# Side-chain substitutions in a minibinder against an N-acetyltransferase family protein

The target was an N-acetyltransferase family protein.

Target sequence: MTSTTVSATTPSAGTRKPFTLRDATPADVPAIHAIYAHHVLHGRASFEETPPSLDEMQLRFAEVHRKGLPYLVAVRDGEVLGYAYASSYRARSAYRFAIEDSIYIDHRRVGEGLGQALLAELVARCETGPWRQMVAVIACTAGGEGAGSLAVHERLGFRTVGRLEAVGFKHGQWIDTVLMQRVLGVGATTLPA

Starting binder sequence: GSREFEARIKSRERFAREALKVLREMFPEYEPDIVRKPDEILLFWWNPETDSKVVVWAYRDGDTNYVSVLLKRIPDEDVEEFIERMRELARR

Predicted complex (target, then binder):
């Protein structure tokens, strides 16, 4: 098992217990599914409105690994607190050097630095791969949903490159998507091999 | 049909090697993708014409080795045969 321990004693934490980051395994998928299902049913970060089945989540998980992309969990006392992974930005082959991050935190654990820790490690892992750009697609509402994700991404070197207004509708509310981007590795300064 | 199977196993390498032989025997039209990492071996068989999938995932969690097997859109008789062969391998 490959893992990275990250202290939860970041500047704003004070008395928070530490958590560790590690590669996710198939044994983590039920917990990942539960976290995602909550966000599907009760939040607007995902544009799915019905949670996928556990089997479908297992297939999605396997596809990330088949493509050699990282899938990470944050764990404390044996409990999965959140997860992050990278996927292809888009399917057509010309996009093969662009990836998209996805991060979901257990709704009861917001504000503990988990999102920043997961994204930082995800970026670090992807920097060692062949990818040249990372994209974030962040659901944002007038009520302030998405602001935390924007801030975390900005701290980790993403810049806003666009906003698509009112492209989603969920739980009775129009949702924008904000597109953010950062370079991985040498980016476009060299051609890929 | 669709099916899943999970079990404890003694060796990831041995299980994956034997499972790969079964995949090639039962589903010869396509070669499975093989992903090897220090703590896991993934066999991912995919028929793009039917979107049928057989996934065999041998991995370590703590000090114990496990396998997770997932079949999707595979004829029922092949599901039953593959699962029985995986169950038998897990006993060894």
């Amino acid at each position: 098992m490959t893992s990275t321990t990250v202290s939860a004693t970041t500047p704003s934490a004070g008395t928070r217990k530490p958590f560790t980051l590690r590669d996710a395994t198939p044994a983590d998928v039920p917990a990942i599914h539960a976290i995602y299902a909550h966000h599907v049913l009760h939040g607007r970060a995902s544009f799915e409105e019905t949670p996928p089945s556990l089997d479908e989540m297992q297939l999605r998980f396997a596809e990330v690994h088949r493509k050699g992309l990282p899938y990470l969990v944050a764990v404390r006392d044996g409990e999965v607190l959140g997860y992050a992974y990278a996927s292809s930005y888009r399917a057509r082959s010309a996009y093969r050097f662009a990836i998209e991050d996805s991060i979901y935190i257990d709704h009861r654990r917001v504000g503990e630095g988990l999102g920043q820790a997961l994204l930082a490690e995800l970026v670090a892992r992807c920097e060692t791969g062949p990818w040249r750009q990372m994209v974030a697609v962040i659901a944002c509402t007038a009520g302030g949903e998405g602001a935390g994700s924007l801030a975390v991404h900005e701290r980790l070197g993403f810049r806003t490159v666009g906003r698509l207004e009112a492209v989603g509708f969920k739980h009775g509310q129009w949702i924008d998507t904000v597109l953010m981007q950062r370079v991985l590795g040498v980016g476009a300064t060299t051609l890929p091999a | 049909g669709s099916r899943e199977f999970e079990a404890r196993i003694k060796s990831r390498e041995r299980f994956a090697r034997e499972a790969l032989k079964v995949l090639r025997e039962m589903f010869p039209e396509y070669e499975p993708d093989i992903v090897r990492k220090p703590d896991e071996i993934l066999l991912f068989w995919w028929n793009p014409e039917t979107d049928s999938k057989v996934v065999v995932w041998a991995y370590r969690d703590g000090d114990t080795n496990y396998v997770s097997v997932l079949l999707k859109r595979i004829p029922d008789e092949d599901v039953e045969e593959f699962i029985e062969r995986m169950r038998e391998l897990a006993r060894r």

All structures and effects on binding reported here came from calculation, not experiment.

## 1. W57G

The W57G mutant was strongly disfavored by the calculation relative to the starting design. Trp57, in binder strand 4, had rested against target Pro26, Phe61, Ala62 and His65; with glycine, no reliable binding mode was predicted. Removing the entire side chain probably left a gap and may have loosened the strand.

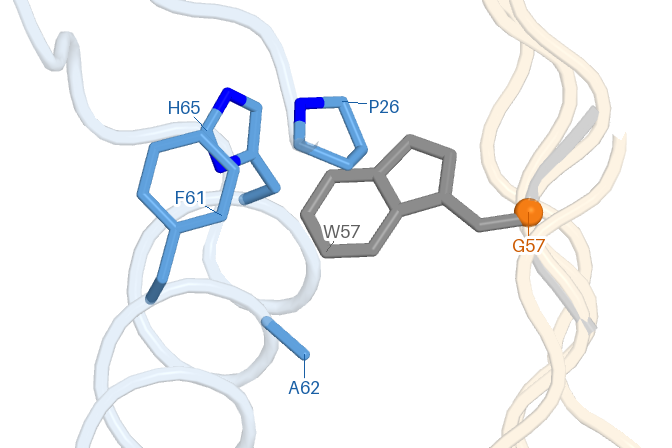
W57G overlaid on the earlier pose, with the old side chain gray, the new residue orange, and target Pro26, Phe61, Ala62 and His65 blue. Dashes in these pictures mark polar contacts in a single prediction; the text goes by what most predictions agree on, which may be fewer bonds.

## 2. S2I

The calculation strongly favored S2I, which became the current lead. Ser2, in a binder loop, had made no persistent contact, whereas isoleucine lay against Asp55, Glu56 and Leu59 on a target helix. The gain plausibly came from covering the leucine and the methylene groups of the two acids.

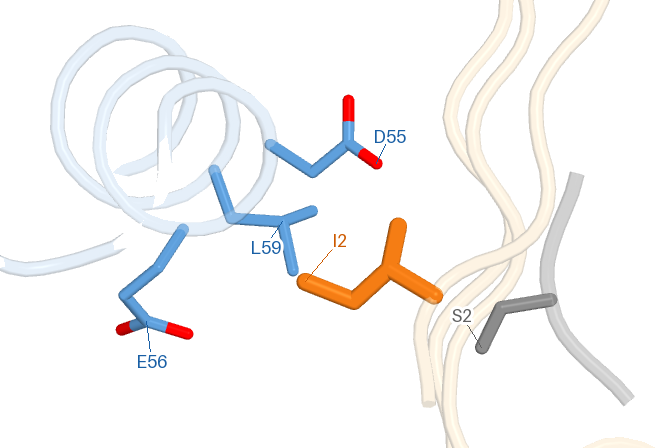
S2I beside target Asp55, Glu56 and Leu59.

## 3. I2R and D33E

Together, I2R and D33E were disfavored against the current lead. Arg2 lost the isoleucine's contacts, while Glu33, in strand 2, kept the aspartate's packing and salt bridge with target Arg66. Position 2 was the likelier cause, although neither substitution was tested alone.

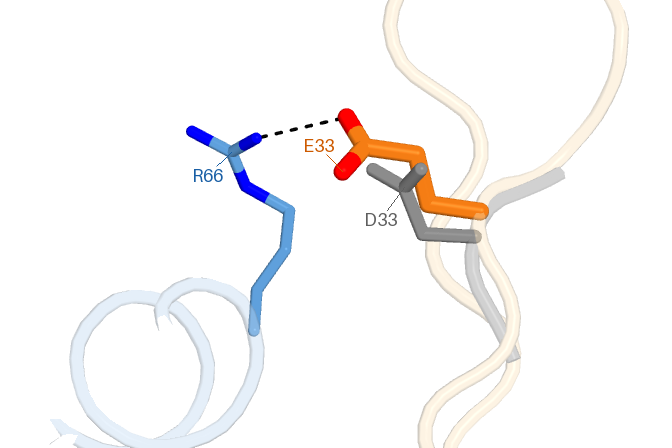
D33E beside target Arg66.

## 4. F44Y and Y59W

Combining F44Y with Y59W made little difference, and neither was kept. In strand 3, Phe44 had touched target Ala62, Glu63 and Arg66; tyrosine retained Ala62 and Arg66 and hydrogen-bonded to Glu63. In strand 4, Trp59 reached target Ala27 as well as Pro26. Binder Lys53 lost its salt bridge to Glu63, perhaps offsetting these additions.

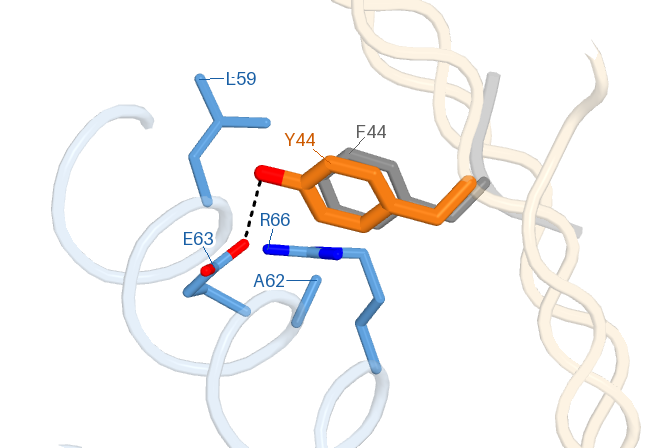
F44Y among target Leu59, Ala62, Glu63 and Arg66.

## 5. R8P and K37E

The mutant bearing R8P and K37E was disfavored. Position 8, in strand 1, made no lasting target contact in either form, and K37E, in strand 2, removed only a glancing touch on target His65. The contacts explained little, though proline may have disturbed the sheet's backbone hydrogen bonding.

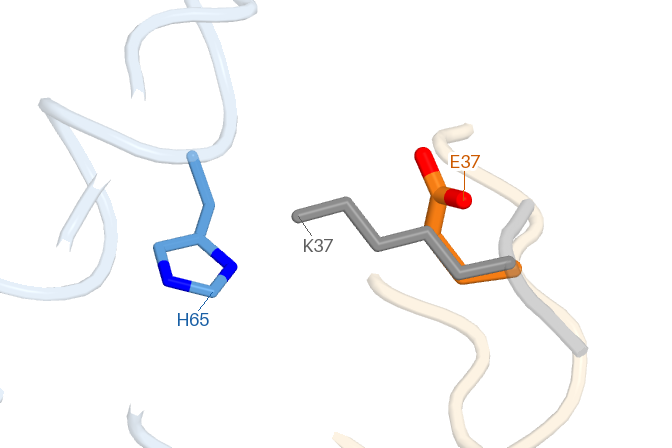
K37E with target His65.

## 6. F44Q

F44Q was heavily disfavored. Where phenylalanine had covered target Ala62, Glu63 and Arg66, glutamine left the binder without a dependable placement. A flexible, polar amide apparently could not replace the ring's flat nonpolar face.

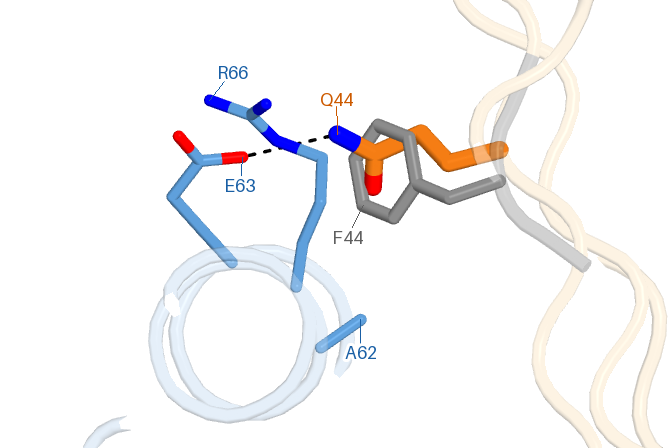
F44Q with target Ala62, Glu63 and Arg66.

## 7. F44I

The calculation strongly disfavored F44I. Isoleucine still met target Ala62 and Arg66 but no longer Glu63. Other contacts shifted: binder Trp46 replaced Val35 and Leu42 against Arg66, and binder Lys72 lost its salt bridge to target Glu56. Hydrophobicity alone seemed insufficient here without the ring's shape and reach.

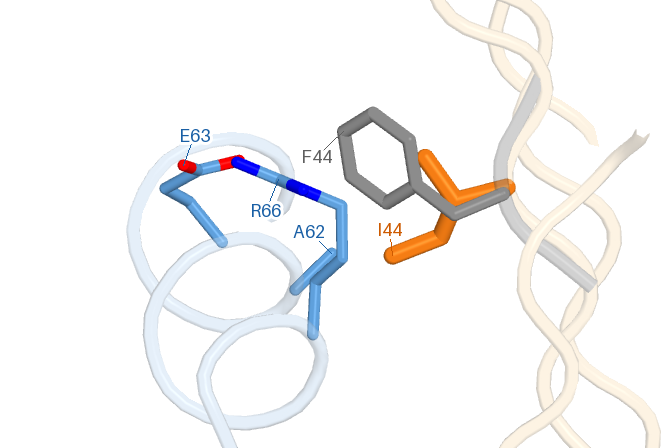
F44I with target Ala62, Glu63 and Arg66.

## 8. F44E

F44E was disfavored by a wide margin, and the complex could not be modelled with confidence. Although glutamate might in principle pair with target Arg66, it removed the aromatic surface and would have placed a negative charge near target Glu63.

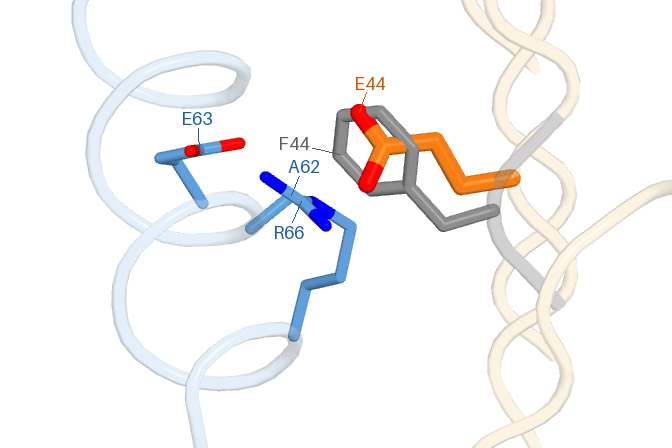
F44E with target Ala62, Glu63 and Arg66.

## 9. I2N

The I2N mutant was disfavored. Asparagine did not maintain the loop's contacts with target Asp55, Glu56 and Leu59. Serine and arginine had also failed to settle there, suggesting that this patch preferred a nonpolar partner despite its charges.

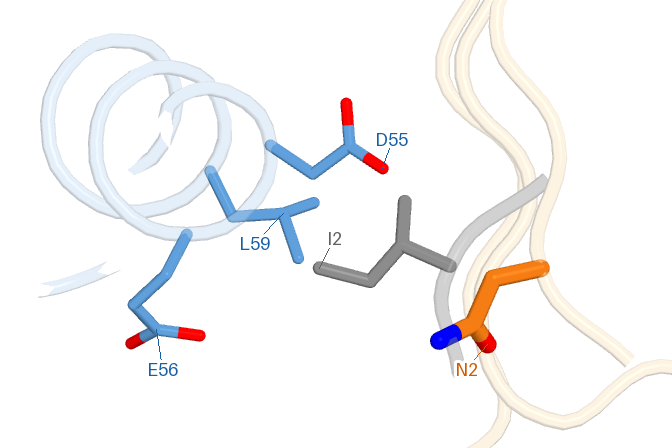
I2N with target Asp55, Glu56 and Leu59.

## 10. E40W

E40W was strongly favored and joined S2I in the current lead. Glu40, in strand 3, had only grazed target Pro26 and His65, whereas tryptophan packed against His65. Elsewhere, binder Glu4 gained contact with target Asp55, and binder Val35 left target Arg66. The broad indole probably covered the histidine better than a carboxylate, which is costly to remove from water.

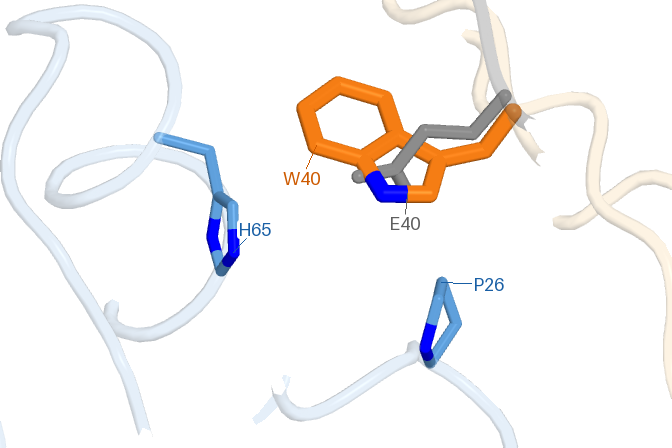
E40W beside target Pro26 and His65.

## 11. E4I and K53Y

Pairing E4I with K53Y was strongly disfavored. In strand 1, Ile4 stayed against target Asp55 and removed a close approach of like charges. In strand 4, Tyr53 kept the lysine's contact with target Leu59 but forfeited its salt bridge to Glu63, and binder Lys72 lost contact with Leu59. K53Y seemed the likelier liability, but mutant 4 had lost the same bridge without a net penalty.

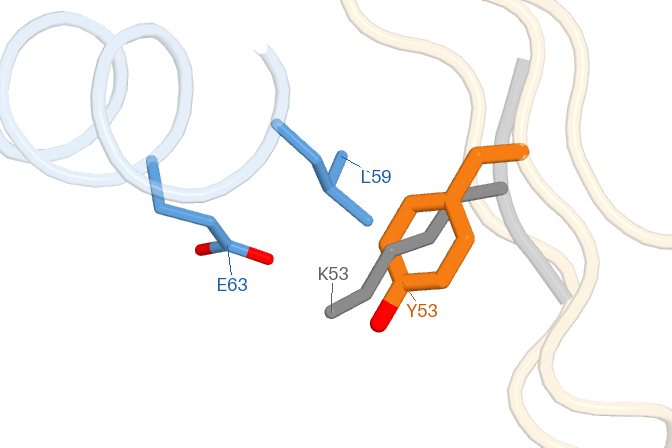
K53Y beside target Leu59 and Glu63.

## 12. D33W and F44W

The calculation heavily disfavored D33W with F44W and found no convincing bound arrangement. Asp33 had paired with target Arg66, while Phe44 in the current lead spanned target Leu59, Ala62, Glu63 and Arg66. Crowding by two indoles, loss of the salt bridge, or both could have been responsible.

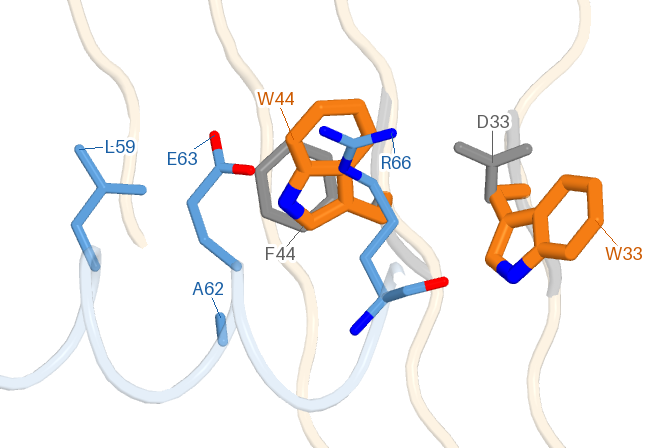
F44W and D33W overlaid on the earlier pose, with target Leu59, Ala62, Glu63 and Arg66.

## 13. E4K and W57I

The combination of E4K and W57I was favored, and both entered the current lead. Lys4 replaced the like-charge pairing at target Asp55 with a salt bridge and hydrogen-bonded to target Gln58. Ile57 retained only target Pro26, but binder Trp40 now extended over target Thr25, Pro26 and Phe61, apparently taking over part of Trp57's role. Either substitution could have supplied the gain.

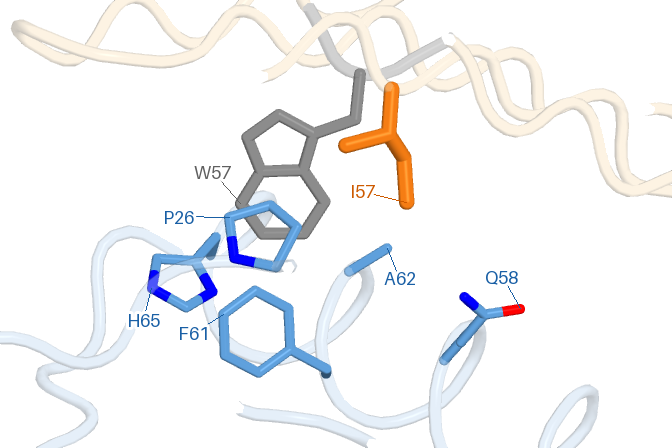
W57I with target Pro26, Gln58, Phe61, Ala62 and His65.

## 14. I2V and Y30L

I2V with Y30L was neither favored nor disfavored, and the current lead stood. Valine kept target Asp55 but gave up Glu56 and Leu59, while binder Lys72 regained Leu59. Loop position 30 had no persistent contact before or after. A smaller aliphatic residue thus appeared adequate at position 2.

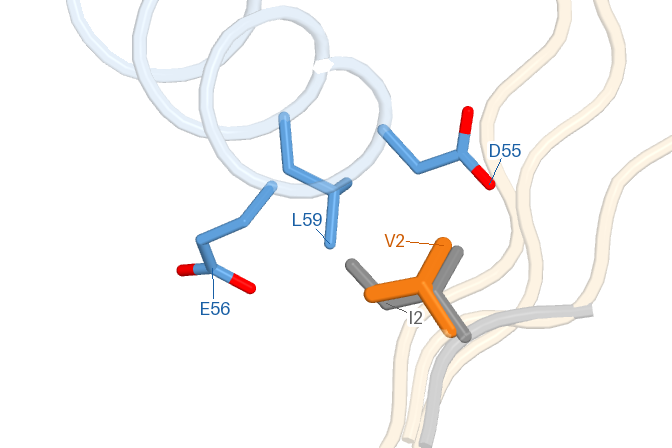
I2V with target Asp55, Glu56 and Leu59.

## 15. D39M

Predicted binding was essentially unchanged by D39M, which was not retained. Asp39, in a binder loop, had merely brushed target Met1, and methionine found no regular partner, consistent with a peripheral position.

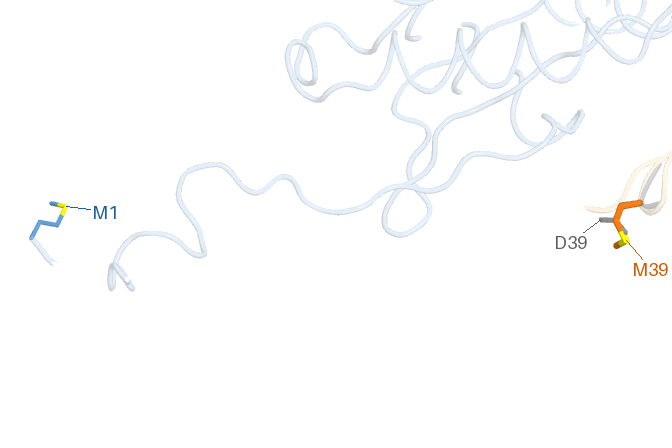
D39M with target Met1.

## 16. E6L

The calculation was largely indifferent to E6L, and it was not carried forward. Leucine lost the faint contact of Glu6, in strand 1, with target Gln58. Binder Leu70 gained contact with target Asp55, without evident benefit.

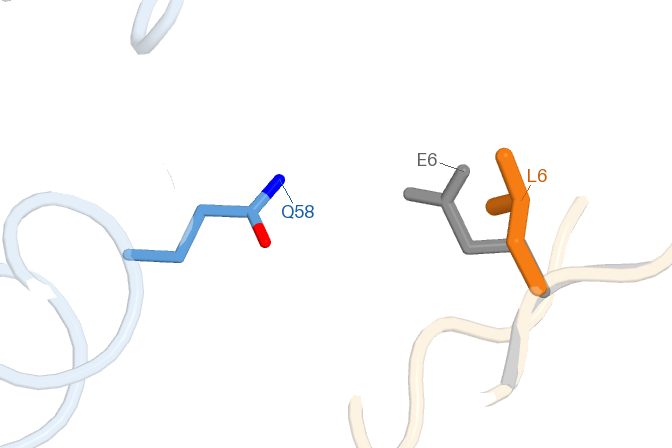
E6L with target Gln58.

## 17. K4L and D39L

The K4L and D39L mutant came out about level with the current lead and did not replace it. Leu39 made no lasting contact. Leu4 still lay against target Asp55 but lacked the salt bridge and the hydrogen bond to target Gln58, suggesting that these polar interactions were dispensable.

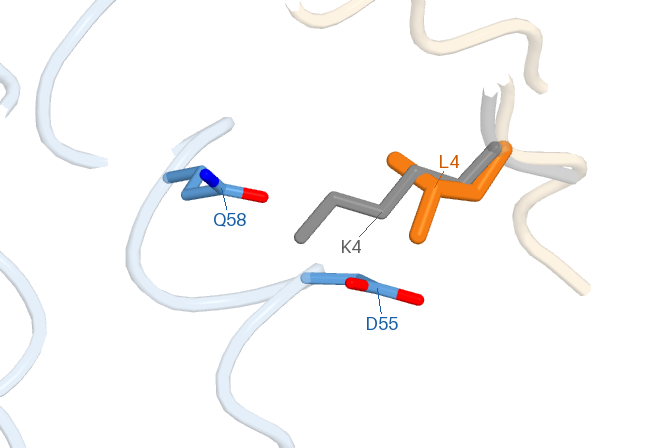
K4L beside target Asp55 and Gln58.

## 18. K37G and W40K

K37G with W40K was strongly disfavored. Lys40 kept target His65 but lost the tryptophan's coverage of Thr25, Pro26 and Phe61, while Gly37 gave up only a marginal touch on His65. Loss of the indole probably dominated, although glycine may also have weakened strand 2.

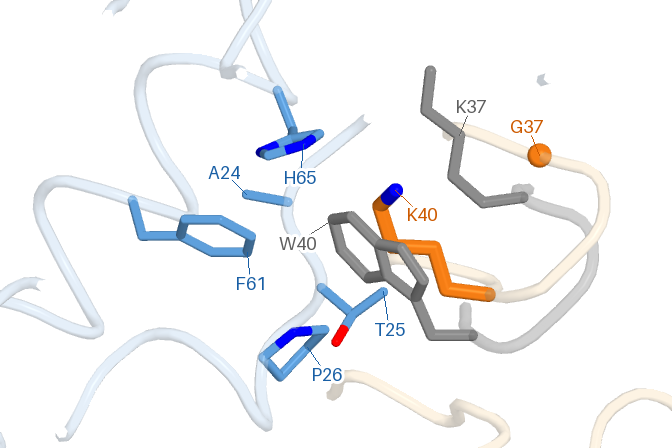
W40K and K37G with target Ala24, Thr25, Pro26, Phe61 and His65.

## The final design and the target's preferences

Mutant 13 was the best design overall. It carried S2I, E4K, E40W and W57I and was strongly favored over the start, with a confidently predicted interface.

Final binder sequence: GIRKFEARIKSRERFAREALKVLREMFPEYEPDIVRKPDWILLFWWNPETDSKVVVIAYRDGDTNYVSVLLKRIPDEDVEEFIERMRELARR

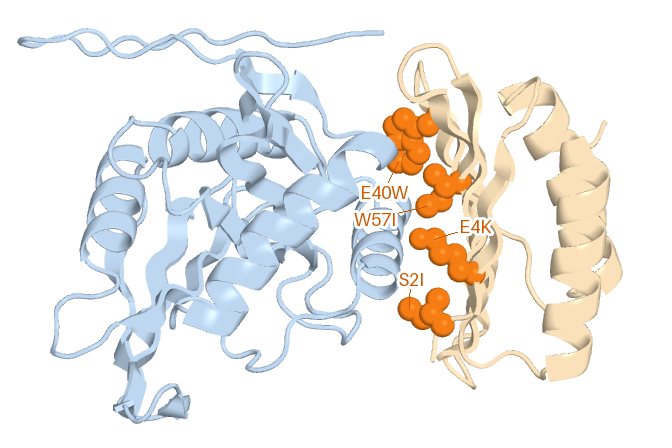
The final complex, with the target pale blue, the binder pale orange, and side chains differing from the start as orange spheres.

The predictions favored a binder sheet presenting nonpolar side chains to the target's helical surface from Asp55 to Arg66 and to the patch around Pro26. On the binder, that meant a six-membered aromatic ring at 44, tryptophan at 40 and an aliphatic residue at 2. Position 57 suited a substantial hydrophobic side chain, with isoleucine serving alongside Trp40 and Lys4, and position 4 accepted lysine or leucine. Binder Asp33, Lys53 and Lys72 formed salt bridges with target Arg66, Glu63 and Glu56, respectively, although their individual worth was not isolated.

The calculation argued against glycine at 57, polar residues at 2, and glutamine, glutamate or isoleucine at 44. The pairs R8P/K37E, E4I/K53Y, D33W/F44W and K37G/W40K were also disfavored, while added hydrophobicity at peripheral positions 6, 30 and 39 brought no predicted gain.